The surface covered by the binder is a largely hydrophobic stretch of a UTRA domain-containing protein from Caldibacillus, made up of several strands, the loops beside them and parts of the neighboring helices. The binder is an antibody Fv. Nothing here comes from a binding experiment: structures and outcomes alike are computed.

Target sequence: LYLGIHYGFSLVVVQEYLEQDLGLKISFAKKEFFVDETTAEDRMFLDLQDDKHIVVVKNYVYLDNANLFQYTESRHRLDKFRFVDFARRGH

Starting design: VH: QVHLEESGGGLVKPGGSLRLSCVASGFTSRFGAMSWIRQAPGKGLEWLSYIILRIDYISNADSMKGRFTISRDNARSSLYLQVHSLRVEDTAVYYCARDDSVHPPFTLELDHWGQGTLVTVSS VL: QSALTQPPSASGTPGQRVTISCSGSSSNIGAYGAHWYQQLPGTAPKLLIYSNSNRPSGVPDRFSGSRSGTSASLAISGLRSEDEADYYCAALDLRTNQLVFGTGTKVTVL

A model of the two together, with the target as the first chain:
């Protein structure tokens, strides 16, 4: 189980490396986006100036057996956050 | 500076219930995890449960199914283990322990332990 | 309900080297490595080695650990009378998200 917190434009890396020897499959992921109040740690790692809020992205990756495999959390300045997704129709 | 203290143990009859408590202070890890472990007299360590505090993720040993529940109260910095339908074989010292590491991956590295609270199940 | 397998006992004379094996599986020690705990008589366990080979602050360097495949090993060099204790390995299991302790090894100093 991997746990991590990232600041800025951090990427969540889903590593199948450990899965190949075990025969486990990643089944699905949940990604949550929300705006939250800044913390003291946010001010330490991000140049927030006067901003009181931050974008939080939580990433949950689950195995076929429904166990949580990976959780990561990214925290971003409001003015530096952009999310783009390409979705295929019918899937 | 860091401290874990268990309480709530005691003598209880088979079929009874207890609520064990663990008070934690001085910990600063963002992904801290807390765990219950027990040790029957003269026996080895048996893991019971952990909770990852930031996300309320709970994992339980198979032996806990339906009888033990882990929970917490953030306002009181407390971890609880509710034990139901106690049996004589549940007699053990119950330890609270914490993974306060900050490095990935999460491996449940129990770097702090309380001194334990004794539960005796006897008629 | 699986446990990691350890020898039930090990012994040595002062100054000798004692090793303790811990046998697991690809889903636990193979995936996450192992931690080691020392339990002195009448006390709570204490983290001795984490992530195979790392020593927490305050643990003497005569304690060392390693992993090979799905097995871990703890070595105590320069054995001292205060090392007489129970030693447990532990590993998180990737398949179950459960912690597994070893069966424990009692070290006796002769």
């Amino acid at each position: 189980l991997y746990l991590g917190i990232h600041y800025g434009f951090s990427l969540v890396v889903v590593q199948e490396y450990l899965e190949q020897d075990l025969g486990l499959k990643i089944s699905f992921a949940k990604k949550e986006f929300f705006v939250d109040e800044t913390t003291a740690e946010d001010r330490m790692f991000l140049d927030l100036q006067d901003d009181k809020h931050i974008v939080v992205v939580k990433n949950y990756v689950y195995l076929d057996n429904a166990n949580l495999f990976q959780y990561t959390e990214s925290r971003h300045r409001l003015d530096k956050f952009r999310f783009v997704d390409f979705a295929r129709r019918g899937h | 500076q860091v401290h874990l203290e268990e309480s709530g143990g005691g003598l209880v009859k088979p079929g009874g219930s207890l609520r064990l408590s663990c008070v934690a202070s001085g910990f600063t890890s963002r992904f801290g995890a807390m765990s219950w472990i027990r040790q029957a007299p003269g026996k080895g360590l048996e893991w019971l449960s952990y909770i990852i505090l930031r996300i309320d993720y709970i994992s339980n040993a198979d032996s806990m199914k339906g009888r033990f529940t882990i929970s917490r109260d953030n306002a009181r910095s407390s971890l609880y283990l509710q034990v139901h339908s106690l049996r004589v074989e549940d007699t053990a010292v119950y330890y609270c322990a914490r993974d306060d590491s900050v490095h990935p991956p999460f491996t449940l590295e129990l770097d702090h332990w309380g001194q334990g609270t004794l539960v005796t199940v006897s008629s | 309900q699986s446990a990691l397998t350890q020898p039930p006992s090990a012994s040595g004379t002062p100054g000798q080297r004692v090793t303790i094996s811990c046998s697991g599986s690809s889903s636990n020690i193979g995936a996450y490595g192992a931690h080691w705990y020392q339990q002195l008589p009448g006390t709570a366990p204490k983290l001795l080695i984490y992530s195979n080979s790392n020593r927490p602050s305050g643990v003497p360097d005569r304690f060392s650990g390693s992993r090979s495949g799905t097995s871990a090993s703890l070595a105590i060099s320069g054995l001292r009378s205060e090392d007489e204790a129970d030693y447990y390995c532990a590993a998180l299991d990737l398949r179950t998200n459960q912690l597994v302790f070893g069966t424990g090894t009692k070290v006796t100093v002769l």

Numbering is sequential along each chain shown and follows no antibody scheme. Binder residues carry the prefix VH or VL, and residues without one belong to the target. Each trial is made on the baseline, the best design so far, and is compared with it.

In the starting design, VH lies over the strand residues Tyr2 to Ile5 and Tyr71, and forms salt bridges with Glu41 and Glu73. VL covers the helical Leu18 and Leu22 and the loop that runs through Asn65, Asn67 and Leu68. Both chains meet Leu1, at the start of the target sequence.

Trial 1, VL L94Y in CDR-L3, leaves predicted binding about the same. The leucine rests against Leu18, Leu22 and Phe69, whereas the tyrosine meets Leu24 and Leu63. The adjacent VL Arg95 loses its hydrogen bond to the Leu22 backbone and its contact with Leu24. The ring appears to trade one set of hydrophobic partners for another without net gain, and the edit is not kept.

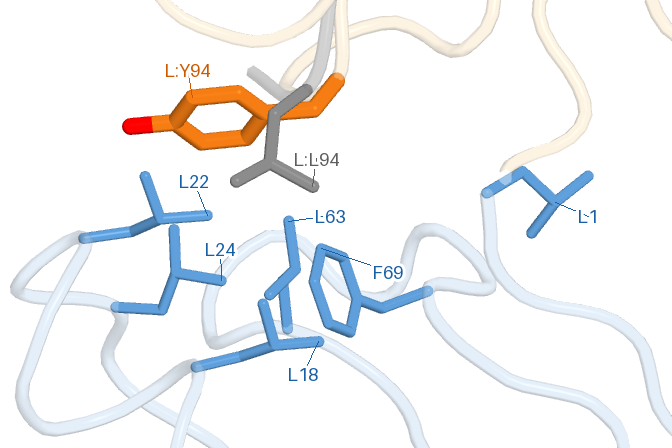
VL L94Y with target Leu18, Leu22, Leu24, Leu63 and Phe69; in all close-ups the old side chain is gray, the new one orange and the target's residues blue. Dashes in these pictures mark polar contacts in a single prediction; the discussion ignores those that don't recur across predictions.

In trial 2, VL S26L in CDR-L1 is predicted to be tolerated, with no clear benefit. The serine only grazes Leu22. With leucine in its place, the backbones of VL Leu26 and VL Gly30 both form hydrogen bonds with Tyr17. These bonds at the rim of the site evidently add little, and the baseline stays.

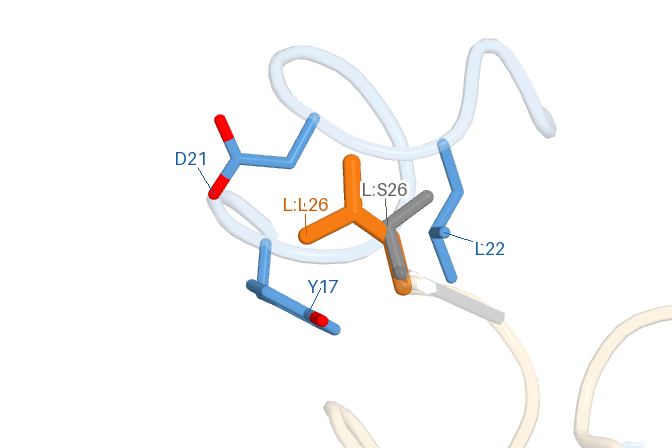
VL S26L with target Tyr17, Asp21 and Leu22.

Trial 3 makes VH I55W in CDR-H2, and predicted binding is much weaker. The isoleucine sits against Tyr71 on the target's strands. The tryptophan variant cannot be placed reliably on the target, so its contacts are unknown. The indole may be too large for this spot, and isoleucine is retained.

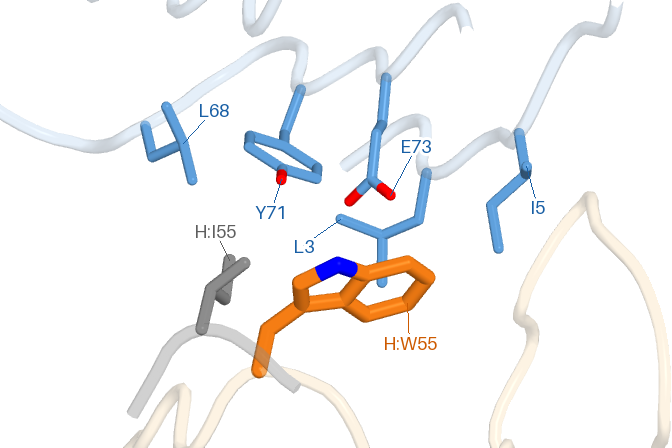
VH I55W with target Leu3, Ile5, Leu68, Tyr71 and Glu73.

With VL S27T + VL R95F, in CDR-L1 and CDR-L3, trial 4 shows essentially unchanged predicted affinity. VL Ser27 brushes Leu22, and the threonine has no lasting contact. At VL position 95, phenylalanine gives up the arginine's hydrogen bond to the Leu22 backbone, but keeps the Leu24 contact and also lies against Asn65. Its own backbone still bonds to Asn65 and Asn67, which suggests that the positive charge is dispensable here. Neither edit is carried forward.

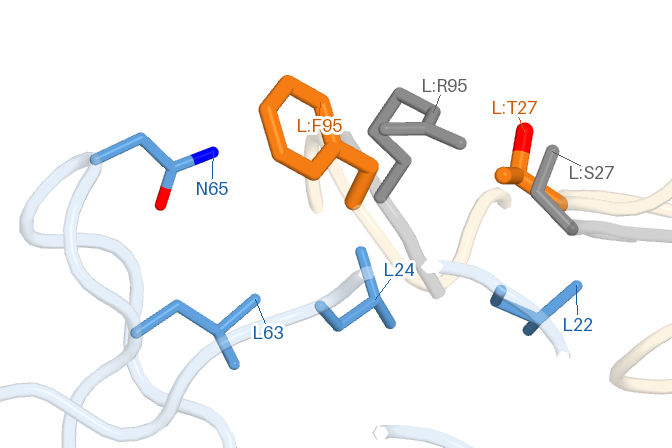
VL S27T + VL R95F with target Leu22, Leu24, Leu63 and Asn65.

Trial 5 combines VH R54T in CDR-H2 with VL Y32E in CDR-L1 and gives a poorer predicted binder. VH Arg54 touches Ile5 and forms a salt bridge with Glu73, despite the like charge of Arg75 nearby. The short threonine makes no consistent contact, and VH Arg30 pairs with Glu73 instead. VL Glu32 preserves the tyrosine's hydrogen bond to the Leu1 backbone but not its nonpolar contact with that residue. Either loss could be responsible, and both edits are dropped.

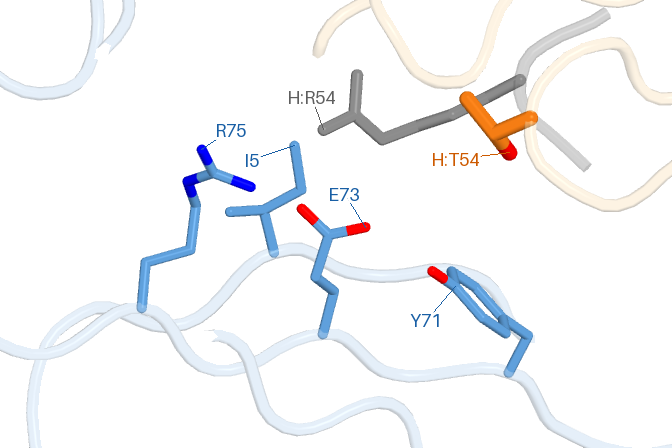
VH R54T with target Ile5, Tyr71, Glu73 and Arg75.

In trial 6, VL L92Y in CDR-L3 is predicted to stabilize the complex. The leucine has no regular partner on the target, while the longer tyrosine reaches Leu1, and VL Tyr32 gains contact with Leu18. The ring probably fills unused space and buries more hydrophobic surface. This design becomes the baseline.

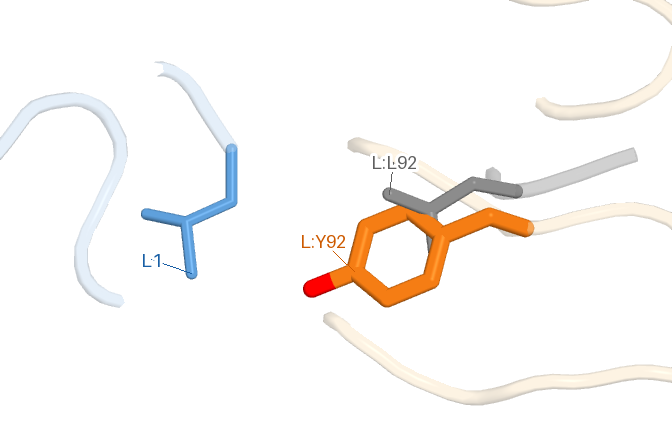
VL L92Y with target Leu1.

Predicted affinity is lower in trial 7, which makes VH F106Y in CDR-H3. The phenylalanine lies against Leu1 and Leu3 and forms a main-chain hydrogen bond with Leu1. Tyrosine keeps only the Leu3 contact, and VL Tyr32 parts from Leu18. The added hydroxyl seems to fit badly in this nonpolar setting, shifting the residue enough to break the backbone pairing. Phenylalanine stays.

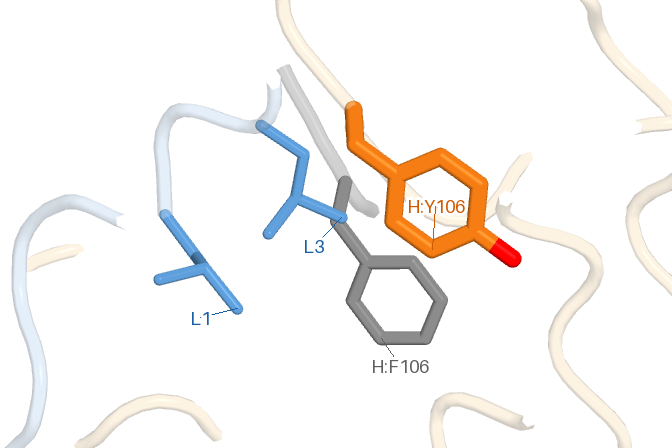
VH F106Y with target Leu1 and Leu3.

Trial 8, VH Y50R in CDR-H2, is predicted to be damaging. Both side chains only skim Leu1, so the changes lie elsewhere. VH Tyr57 and VL Tyr92 gain hydrogen bonds to the backbones of Leu68 and Leu1, respectively, and VL Asn97 gains contact with Asn67. However, VH Phe106 loses both its backbone bond and its side-chain contact with Leu1. As in trial 7, that loss may be the deciding one, and the edit is discarded.

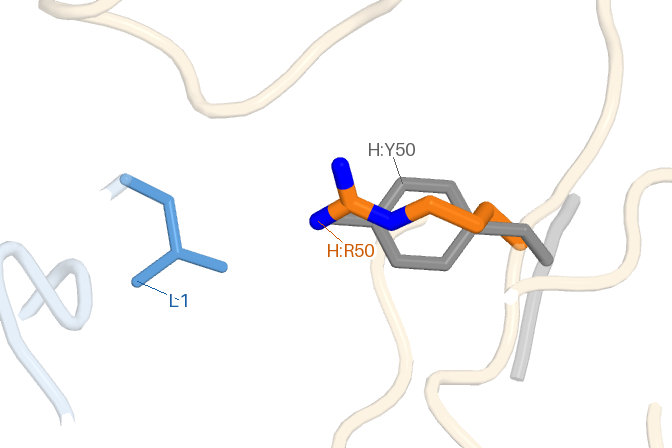
VH Y50R with target Leu1.

VL T96N, the CDR-L3 edit of trial 9, makes little difference to predicted binding. Threonine and asparagine are both small and polar, and each makes only a glancing contact with Asn67. VL Tyr32 loses its contact with Leu18 at no evident cost. The baseline is unchanged.

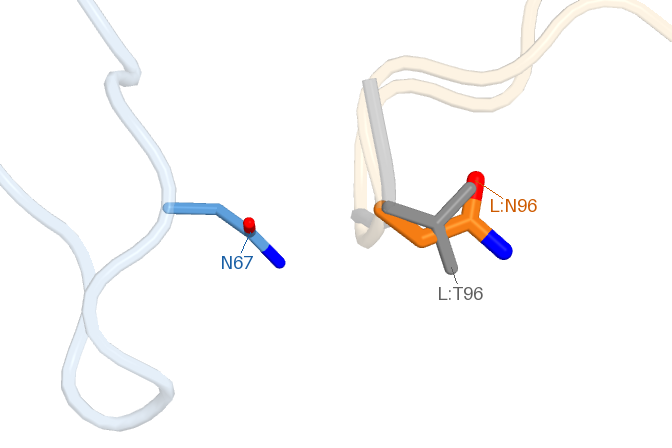
VL T96N with target Asn67.

Trial 10 pairs VH R30Y in CDR-H1 with VH P105Q in CDR-H3, and predicted binding is stronger. VH Arg30 touches Ile5 and forms a salt bridge with the helical Glu41. Tyrosine forgoes the charge pair but spreads across Ile5, Tyr7 and Glu41, and hydrogen-bonds to Tyr7. VH position 105 stays marginal, with proline grazing Leu1 and glutamine grazing Leu1 and Tyr2. Meanwhile VH Arg54 loses contact with Ile5, and VL Leu94 with Leu24. The contacts point to the tyrosine as the likelier source of the gain, but neither edit is tested alone. Both enter the baseline.

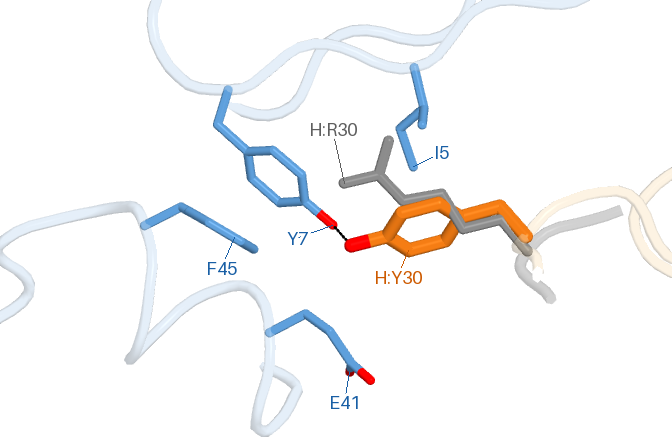
VH R30Y with target Ile5, Tyr7, Glu41 and Phe45.

In trial 11, VL L94V in CDR-L3 yields a better predicted binder. In the current baseline, the leucine is only loosely in touch with Leu1, Leu22, Leu24 and Leu63. Valine, although smaller, settles against Leu18 and Leu24. A compact branched side chain may let the loop seat more closely on this leucine-rich patch. The edit is carried forward.

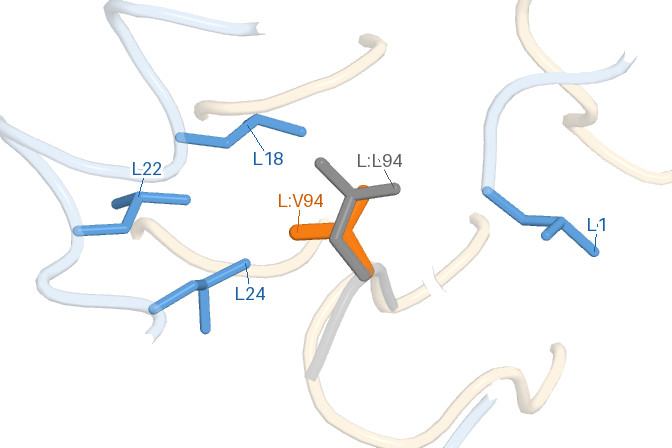
VL L94V with target Leu1, Leu18, Leu22 and Leu24.

Trial 12 introduces VL S26Q in CDR-L1, and predicted affinity holds about level. The longer glutamine turns the serine's faint touch on Leu22 into a firm contact. As in trial 2, extra contact at this edge brings no clear return, so serine remains.

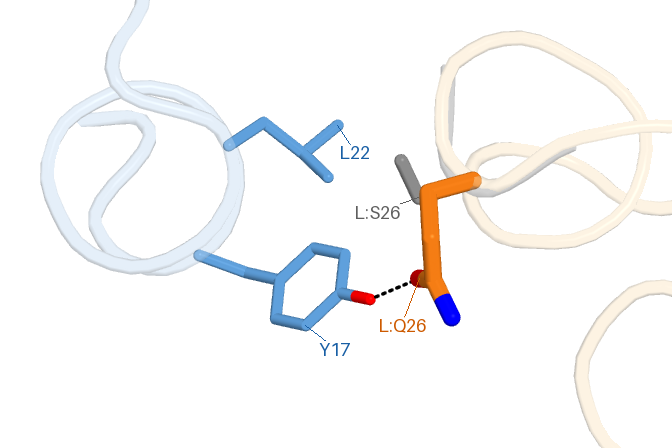
VL S26Q with target Tyr17 and Leu22.

VH I52F, in CDR-H2, is predicted to destabilize the complex in trial 13. Isoleucine rests on Leu3, and phenylalanine reaches Leu1 as well. However, VH Tyr30 loses its hydrogen bond to Tyr7 and its contacts with Tyr7 and Glu41. The larger ring may shift VH on the strands, costing more at CDR-H1 than it gains locally. The edit is not kept.

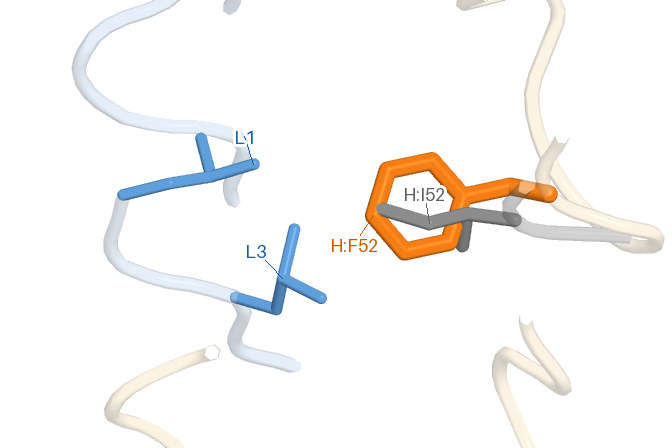
VH I52F with target Leu1 and Leu3.

For trial 14, VL S26A in CDR-L1, predicted binding is neither clearly stronger nor weaker. Alanine brushes Leu22 just as serine does, so the hydroxyl appears unimportant. Together with the leucine and glutamine variants, this marks the position as permissive. The baseline stands.

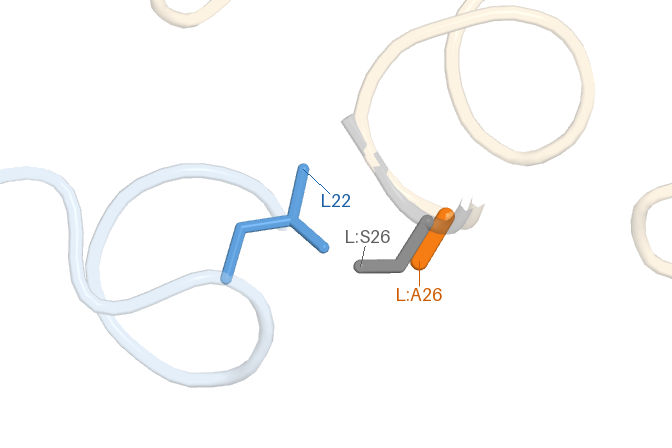
VL S26A with target Leu22.

Trial 15 makes VL V94F in CDR-L3 and results in lower predicted affinity. Phenylalanine keeps the valine's contact with Leu24 and reaches Phe69, but leaves Leu18. VL Tyr32 also loses Leu18, along with its hydrogen bond to Gln15, and VL Arg95 loses its bond to the Leu22 backbone. The tyrosine of trial 1 broke that same VL Arg95 bond and only matched leucine. A ring here therefore seems to unsettle its neighbors in a way that valine avoids, and valine is retained.

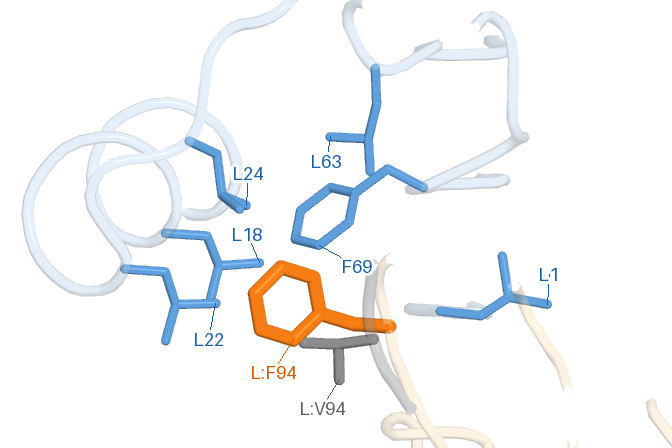
VL V94F with target Leu18, Leu22, Leu24 and Phe69.

In trial 16, VH Y30W in CDR-H1 gives a comparable predicted binder. Tryptophan covers Ile5, Tyr7 and Glu41 as tyrosine does, extends to Phe45, and hydrogen-bonds to Glu41 instead of Tyr7. The site apparently accepts either aromatic hydrogen-bond donor. With no clear gain, tyrosine stays.

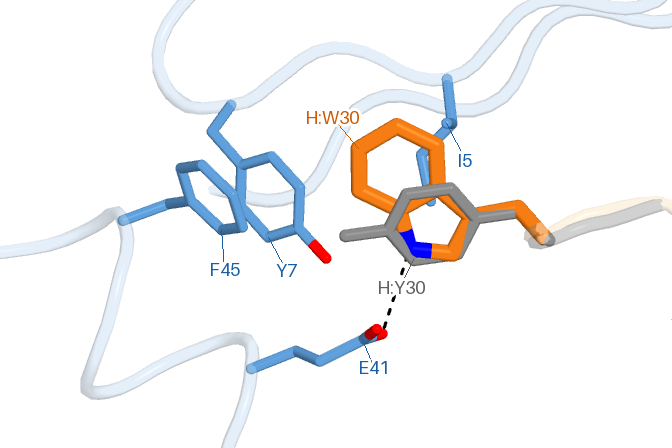
VH Y30W with target Ile5, Tyr7, Glu41 and Phe45.

Predicted binding is weaker with VL N97G, the CDR-L3 edit of trial 17. The asparagine hydrogen-bonds to the Leu68 backbone, whereas glycine only comes near Asn67. VH Tyr57 takes up a bond to the Leu68 backbone but loses contact with Leu1, and the backbone of VL Thr96 bonds to Asn67. These replacements seem not to make up for the amide, and glycine may also loosen the loop. The edit is dropped.

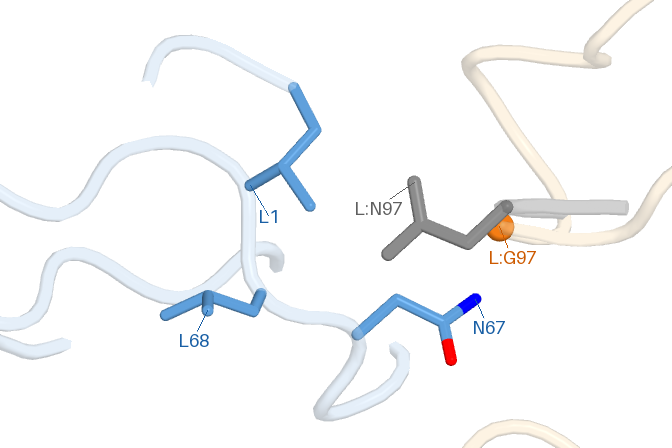
VL N97G with target Leu1, Asn67 and Leu68.

Trial 18 joins VH Y57S in CDR-H2 with VH P104W in CDR-H3 and is predicted to be damaging. VH Tyr57 spans Leu1 and Leu68, while serine scarcely reaches Leu68. Tryptophan reproduces the proline's contact with Tyr2 and its backbone bond with Leu3, and VL Asn97 gains contact with Asn67. The missing tyrosine ring is the more visible loss, although removing the proline's rigidity could also contribute. Neither edit is kept.

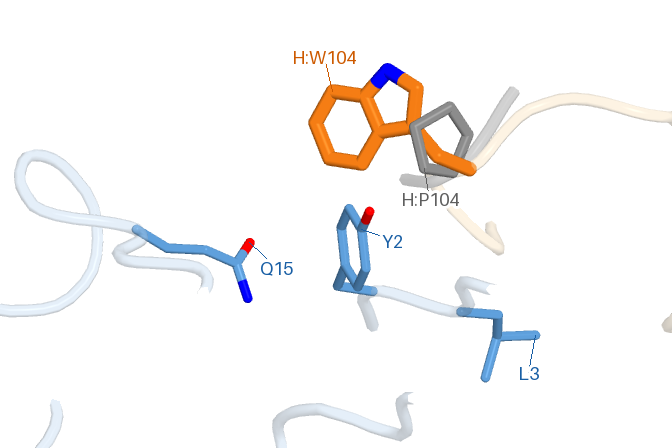
VH P104W with target Tyr2, Leu3 and Gln15.

The best design overall is the one from trial 11, carrying VH R30Y + VH P105Q + VL L92Y + VL L94V. Its predicted binding is much stronger than that of the starting design, and its interface is modelled with confidence.

Final design: VH: QVHLEESGGGLVKPGGSLRLSCVASGFTSYFGAMSWIRQAPGKGLEWLSYIILRIDYISNADSMKGRFTISRDNARSSLYLQVHSLRVEDTAVYYCARDDSVHPQFTLELDHWGQGTLVTVSS VL: QSALTQPPSASGTPGQRVTISCSGSSSNIGAYGAHWYQQLPGTAPKLLIYSNSNRPSGVPDRFSGSRSGTSASLAISGLRSEDEADYYCAAYDVRTNQLVFGTGTKVTVL

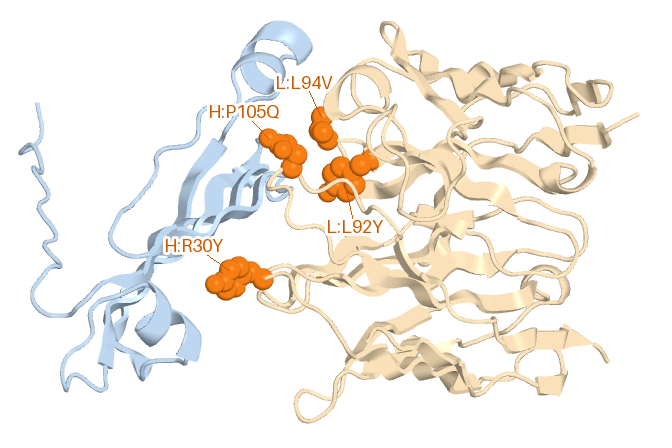
The whole final complex, with the target in pale blue, the binder in pale orange and the side chains that differ from the start as orange spheres.

The predictions favor a binder that encloses Leu1 and Leu3 with closely fitted hydrophobic and aromatic side chains and pairs with their backbone. VH Phe106 and VH Pro104 supply the backbone bonds, VL Tyr92 and VH Tyr57 add rings around Leu1, and VH Phe31, which no trial alters, covers Leu3 to Ile5 and Tyr71. Isoleucines suit VH positions 52 and 55, against Leu3 and Tyr71. The patch formed by Ile5, Tyr7 and Glu41 takes tyrosine or tryptophan at VH position 30, while Leu18 and Leu24 are best served by the small valine at VL position 94.

Among the polar contacts, the predictions support VL Asn97 bonded to the Leu68 backbone. VH Arg54, paired with Glu73, and VL Tyr32, against Gln15 and Leu18, are also worth keeping, though they are tested only together. VL position 26 accepts varied side chains without benefit, and VL positions 27, 95 and 96 tolerate the replacements tried. The changes to avoid, by these predictions, are large rings at VH positions 52 and 55 or in place of VL Val94, a hydroxyl on VH Phe106, arginine at VH position 50 and glycine at VL position 97.